The target was the PH domain of chimpanzee oligophrenin-1.

Target sequence: QPTIEGYLYTQEKWALGISWVKYYCQYEKETKTLTMTPMEQKPGAKQGPLDLTLKYCVRRKTESIDKRFCFDIETNERPGTITLQALSEANRRLWMEAMDGKEP

Its site combined strands and loops, with hydrophobic side chains lying among several basic ones. The binder was an antibody Fv with heavy (HC) and light (LC) chains.

Starting sequences: VH: QVQLVQSGAEVKKPGSSVKVSCKASGYTLDDAAWEWVRQAPGQGLEWMGIIDPYRDKIDYNQRFKGRVTITADESTSTAYMELSSLRSEDTAVYYCARTEKILGLLEELWGQGTLVTVSS VL: DIVMTQTPLSLSVTPGQPASISCRSSQSVELEDGYNFFHWYLQKPGQSPQLLIYEASNRASGVPDRFSGSGSGTDFTLKISRVEAEDVGVYYCMQYYKGPHTFGQGTKLEIK

Folding the sequences together gives this model.
């Protein structure tokens, strides 16, 4: 059983603009494993769950309505930070607490 | 390992059209974009346009004024670029590039290029 | 169109020596959160272009750590700490902040 699970959006900066991609996420605190499963796949595409090892987690200051409820993580498997958006401020707090998140 | 293979070289007369294909083989992700870039002999790189089939978005370099059409067939992992009303100035190597970006990790591959020669 | 201006347009470098290439954009290619819509490419003789540095500072897969990218906004730099023979080719900067995407003129790197 994961420590916390639910939907999160990731911000992808793209050649045709910014988009938010929906993932179903499961975090296991004991192993620091975040499993992210993409939710909206087109026919013929095959992408399974991605397992990421959390290095740290930091709350992001809200500077615009489009970036509310965001927090940043670093993982062993990806360069740089991944920006995640929770469903509400309370939801972000729950994720941050589970992930031992830090204030900026 | 994904590879991009483009269709072969073409010799065309002015006023005709050319359609170049670019096929990705191997494992592919559904969140990817295809770009077309050309390079005239001895010249630099010129962007022609991009298609993002996942988001149903297309953008073209307006320099071509609607002479370029870019399409993608996701079922065959193939992108196409058609350039119409060919002129001698369109003689160039045409490249496709395919970019995947998953959680900050970017992978970009380029095809081998397709020489299109336009001559009378 | 955003104009990308590279300097120098040509470099001749003794093997083992450093090289530096600058690229300036005619307007900022940076979002307010610090993200830069900017790549560096290398086109080796007779080959297709290949991605070298993405998003200003990240090395693409397989690129040796002697390559590094830096800069933000309008001013970007590619550095090669020790040039090797395999680094010969034409280096291009590119922005994708706004359409049309645009490349710099290219910097030809040669070994002397």

Numbering ran sequentially along each chain, and residues without an HC or LC label belong to the target. The site included the stretch from T10 to S19, strand residues Y23, M36, R60 and I82, and loops bearing K42, K67 and R78. All structures and binding outcomes here were computational predictions, with nothing measured.

The first variant was HC Y54->Q, in CDR-H2, where the tyrosine hydrogen-bonded to the E40 backbone. It ranked about level with the start, which remained the current lead. Glutamine rested against K42 instead, suggesting that the original bond was replaceable.

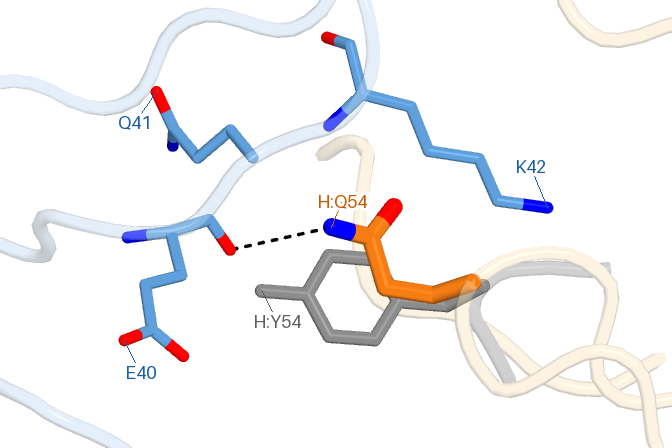
HC Y54->Q near target E40, Q41 and K42, with the old side chain gray, the new one orange and target residues blue. Only one of the repeated predictions is pictured each time, with dashes for its possible hydrogen bonds; the discussion ignores those that don't recur across predictions.

HC D30->T + HC Y54->G replaced two residues that hydrogen-bonded to the target backbone, at K42 and E40 respectively. The pair ranked better and became the current lead. Both new residues only grazed the target, while HC D31 settled against K42 and HC L103 gained a backbone hydrogen bond to R78. The loops may have seated more comfortably, though neither mutation could be credited alone.

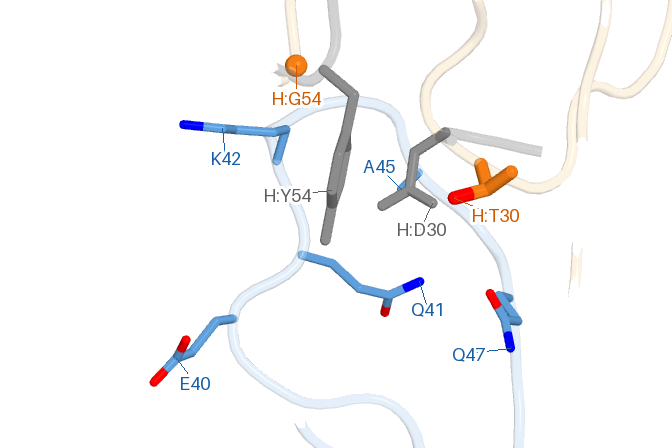
HC D30->T + HC Y54->G with target E40, K42, A45 and Q47.

Next came HC D52->W + LC L31->D. The CDR-H2 aspartate had contacted and hydrogen-bonded to W14, and the CDR-L1 leucine lay against K13. Predicted binding hardly moved, and neither was kept. Tryptophan met W14 and S19, and LC D31 formed a salt bridge with K13, but HC R55 lost contact with W14. Gains and losses may have cancelled.

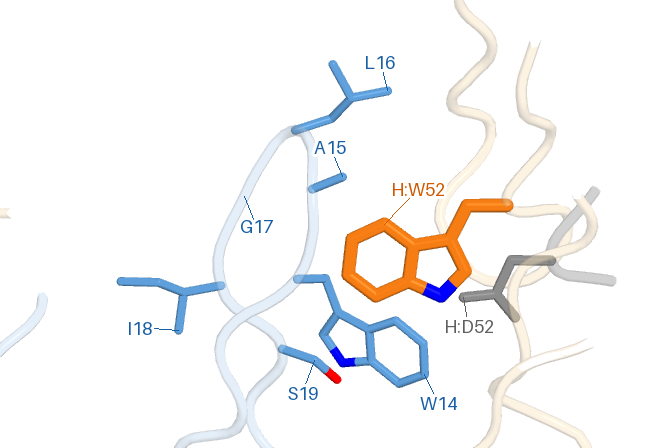
HC D52->W beside target W14 through S19.

HC Y27->D + HC L105->D put acids in place of a CDR-H1 ring against K46 and a CDR-H3 leucine against R78. The predicted loss was large. No reliable bound arrangement emerged, so new contacts could not be read. Possibly these basic residues were better served by bulk along their long side chains than by an opposite charge.

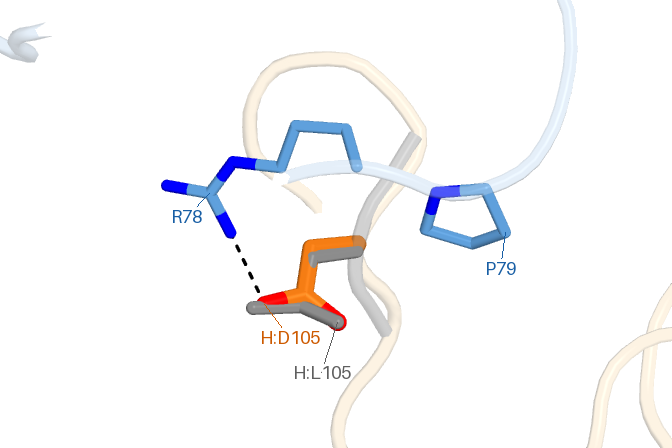
HC L105->D with target R78 and P79.

In CDR-H1, HC D31->W enlarged a residue that leaned on K42. The ranking was essentially unchanged, and the current lead stood. The indole spread across Q41, K42 and P43, but HC R98 came close to K42, where repulsion perhaps offset the added contact.

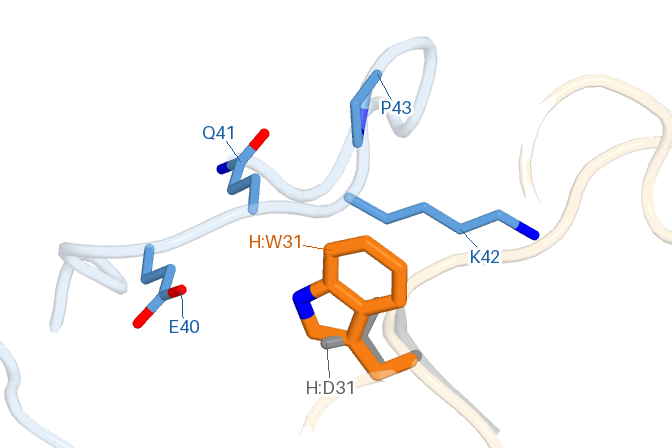
HC D31->W alongside target E40 through P43.

HC L29->S + HC T30->S shortened two CDR-H1 neighbours. The leucine's backbone had hydrogen-bonded to those of K46 and Q47, while the threonine brushed A45 and Q47. This variant ranked worse. HC S30 reached K42, but the backbone pairing disappeared, along with CDR-H3 interactions at Q47 and R78, suggesting that the disturbance spread between loops.

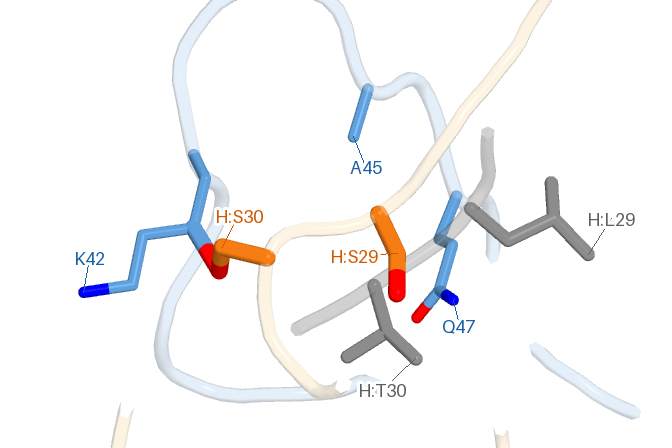
HC L29->S + HC T30->S near target K42, A45 and Q47, with the old binder overlaid on the new pose.

HC D31->R + HC K101->L altered the K42 contact and a CDR-H3 lysine that lay on W14 and hydrogen-bonded to the K13 backbone. Together they were predicted to impair binding. Arginine formed a salt bridge with E12, and leucine touched E12 and W14. However, the lysine's hydrogen bond and the HC L103 backbone bond to E12 were lost, probably outweighing these additions.

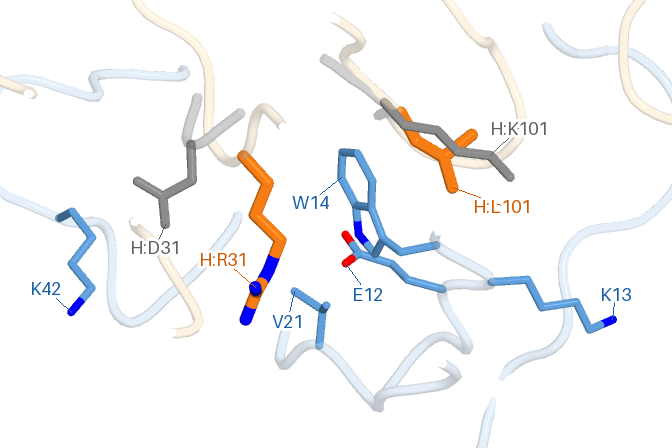
HC D31->R + HC K101->L among target E12, K13, W14 and K42.

HC L29->Y + HC K57->E changed the backbone partner of K46 and Q47, plus a CDR-H2 lysine resting on L16. A predicted loss followed. Tyrosine skimmed its target loop without the backbone pairing, and glutamate scarcely reached L16. Since the pairing also vanished in the serine variant, leucine may have supported the local loop shape.

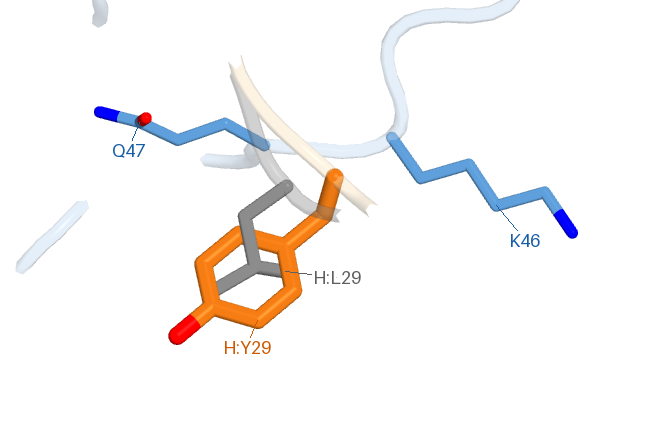
HC L29->Y next to target K46 and Q47.

In HC L103->I + LC Y54->E, the original CDR-H3 leucine nestled among T10, Y23, M36, R78 and I82, with backbone bonds to E12 and R78. The framework tyrosine only grazed P79. The variant ranked far worse. Isoleucine touched Y23, M36, L50 and I82 but lacked both bonds, and glutamate found no stable partner. Branching next to the backbone may have spoiled the fit, although the LC mutation could also have contributed.

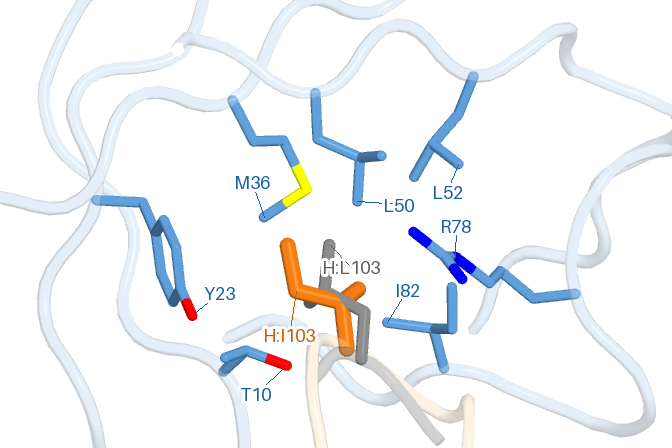
HC L103->I amid target T10, Y23, M36, L50, R78 and I82.

HC T28->D + HC L105->E replaced a CDR-H1 threonine lightly touching G44 and K46, and the leucine against R78. This was predicted to impair binding severely. Aspartate made no lasting contact. Glutamate stayed against R78 and formed a salt bridge, yet HC L103 lost its backbone bond there. Both variants with an acid at HC 105 thus fared badly, suggesting a nonpolar preference, though each carried a second mutation.

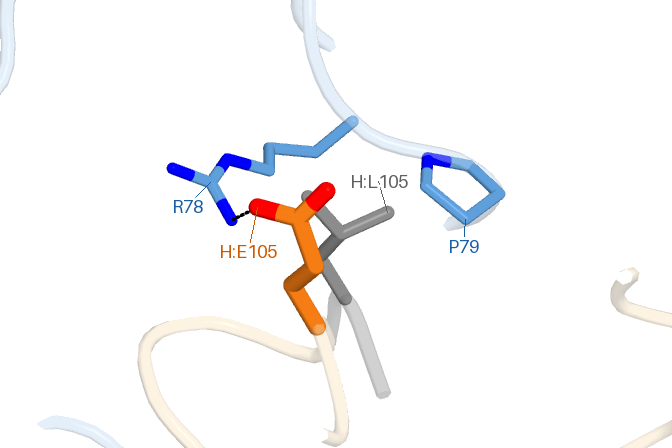
HC L105->E beside target R78 and P79.

HC I58->V + LC L31->D trimmed a CDR-H2 residue at the edge of L16 and again replaced the leucine against K13. A predicted gain made this the current lead. Valine remained peripheral, while LC D31 formed a salt bridge with K13 and LC D33 gained one with K67. Charge complementarity was a plausible reason, but the same LC mutation had brought no gain alongside HC D52->W, so its partner apparently mattered.

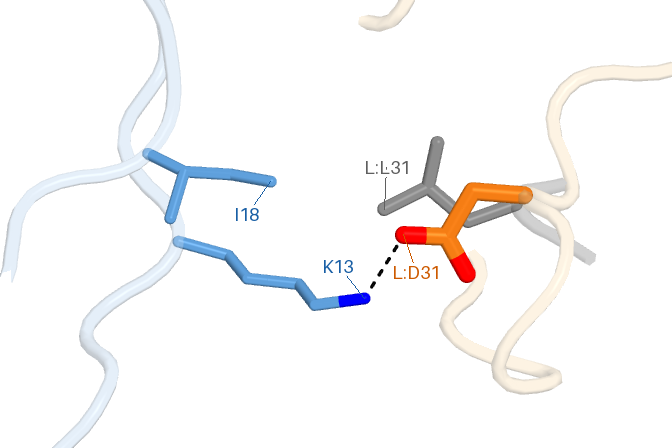
LC L31->D with target K13 and I18.

The next variant was HC D59->Q + LC D33->Y. The CDR-H2 aspartate barely reached L16, whereas the CDR-L1 aspartate formed salt bridges with K13, R60 and K67. It ranked far worse than the current lead. Glutamine lay against L16 and tyrosine against K13 and K67, but those salt bridges were gone, the likeliest cost.

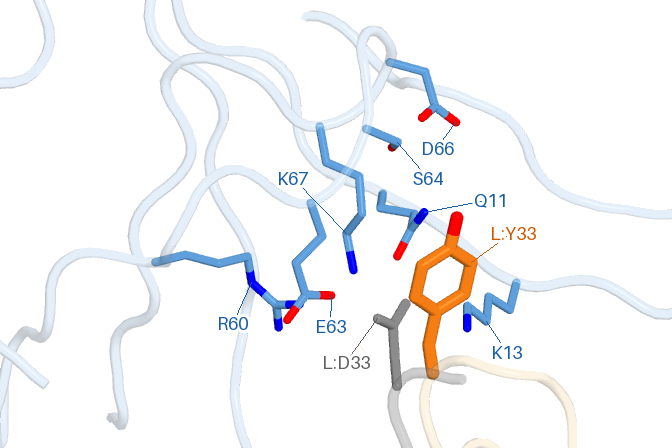
LC D33->Y among target K13, R60, E63 and K67.

HC D52->T + LC Y96->V changed an aspartate now only brushing W14 and L16, and a CDR-L3 tyrosine covering A15. The result was a predicted loss. Threonine and valine made only glancing contact with L16 and A15 respectively, and HC R55 lost its hydrogen bond to S19. The hold on this target loop seemed to have loosened.

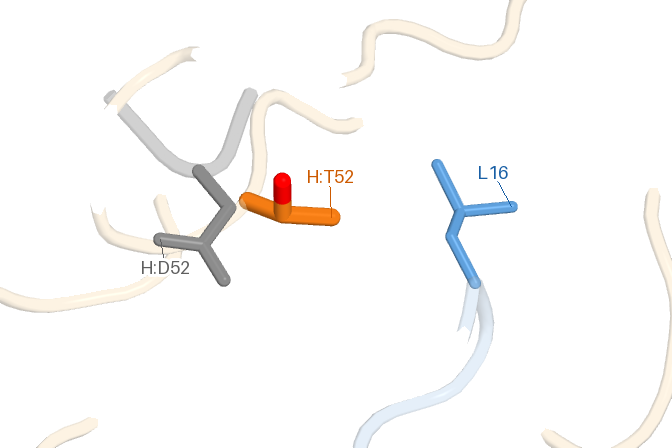
HC D52->T near target L16, with the old binder overlaid on the new pose.

HC D52->V + LC D33->W removed the acid near W14 and L16 and the one bridging K13, R60 and K67. The combination ranked worse. Valine met L16, and tryptophan covered a broad surface including Q11, W20 and those basic residues. Wider contact apparently could not replace charge pairing.

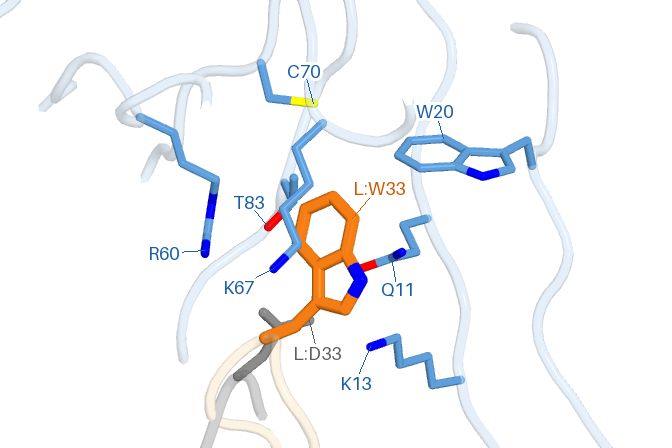
LC D33->W with target Q11, K13, W20, R60 and K67.

LC Y96->H alone put a smaller ring where tyrosine covered A15. It made no appreciable difference to the ranking and was not retained. Histidine only skimmed W14 and A15, but HC I50 and LC H101 picked up contacts with A15, perhaps compensating.

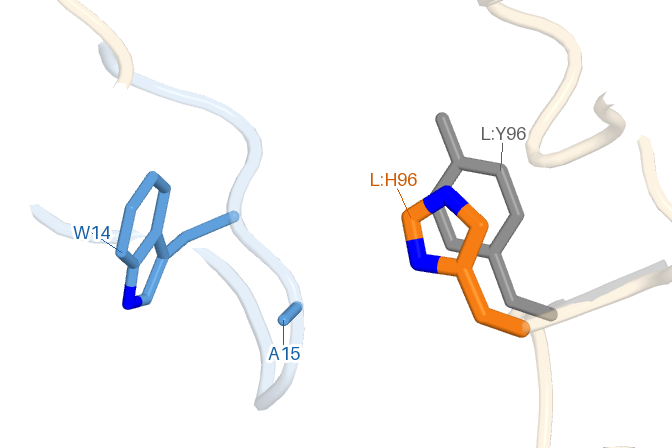
LC Y96->H beside target W14 and A15.

HC D52->E + LC Y96->V lengthened the acid bordering W14 and L16 and removed the ring over A15. Predicted binding held steady, as did the current lead. Valine again barely reached A15, while glutamate hydrogen-bonded to the A15 and L16 backbone. Because threonine had ranked worse with the same valine, these bonds plausibly made up the difference.

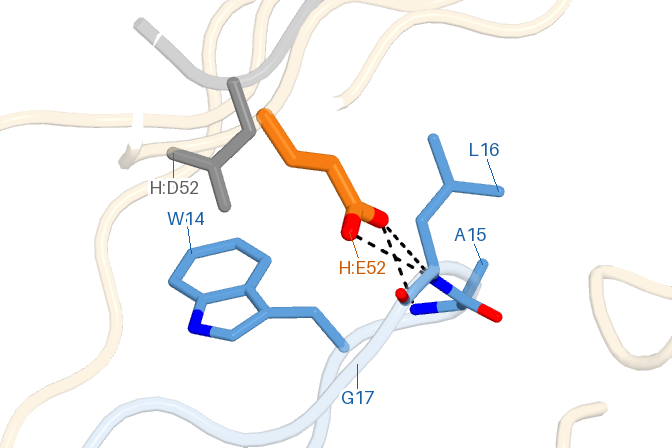
HC D52->E near target W14 through G17, with the old binder overlaid on the new pose.

HC A33->E replaced a small CDR-H1 side chain touching W14. It was predicted to improve binding and became the current lead. Glutamate kept that contact, extended to A15 and hydrogen-bonded to the A15 and L16 backbone, while HC R55 shifted from S19 to the I18 backbone. The carboxylate probably satisfied exposed backbone NH groups in this loop.

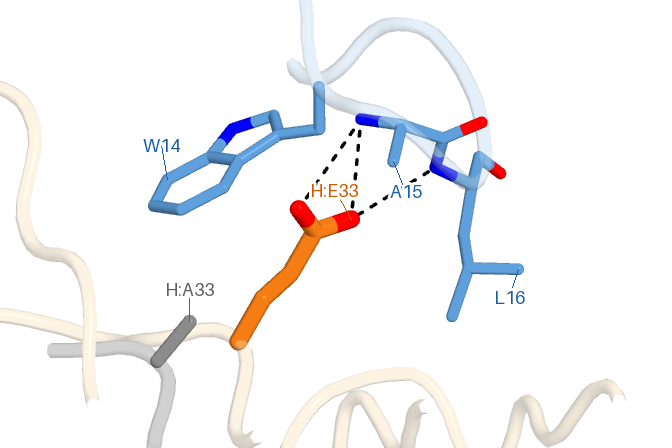
HC A33->E with target W14, A15 and L16.

That variant was the best overall and ranked far better than the start, with a confidently predicted interface. It carried HC D30->T + HC A33->E + HC Y54->G + HC I58->V + LC L31->D.

Final sequences: VH: QVQLVQSGAEVKKPGSSVKVSCKASGYTLTDAEWEWVRQAPGQGLEWMGIIDPGRDKVDYNQRFKGRVTITADESTSTAYMELSSLRSEDTAVYYCARTEKILGLLEELWGQGTLVTVSS VL: DIVMTQTPLSLSVTPGQPASISCRSSQSVEDEDGYNFFHWYLQKPGQSPQLLIYEASNRASGVPDRFSGSGSGTDFTLKISRVEAEDVGVYYCMQYYKGPHTFGQGTKLEIK

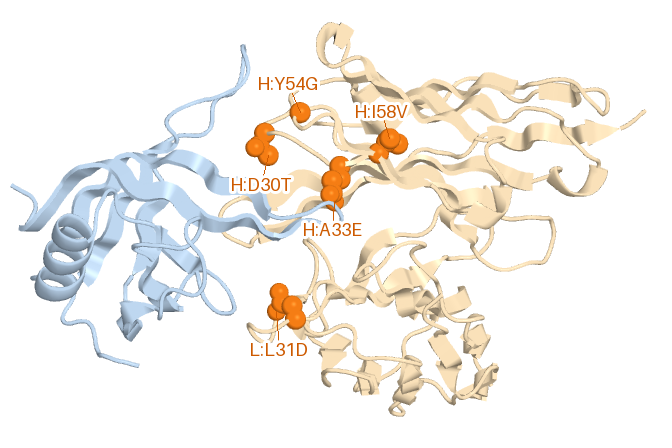
The final complex, with the target pale blue, the binder pale orange and side chains differing from the start as orange spheres.

Overall, the predictions favored leucine at HC 103, seated against Y23, M36 and I82 with its backbone bonded to E12 and R78. They favored acids at LC 31 and LC 33 facing the basic patch around K13, and glutamate at HC 33 reaching the A15 and L16 backbone. Paired mutations less directly supported keeping HC Y27, HC L29, HC K101 and HC L105, and using small residues at HC 30 and HC 54. The changes to avoid were aromatics at LC 33, acids at HC 105 despite the nearby R78, and mutations that gave up the CDR-H3 backbone hydrogen bonds.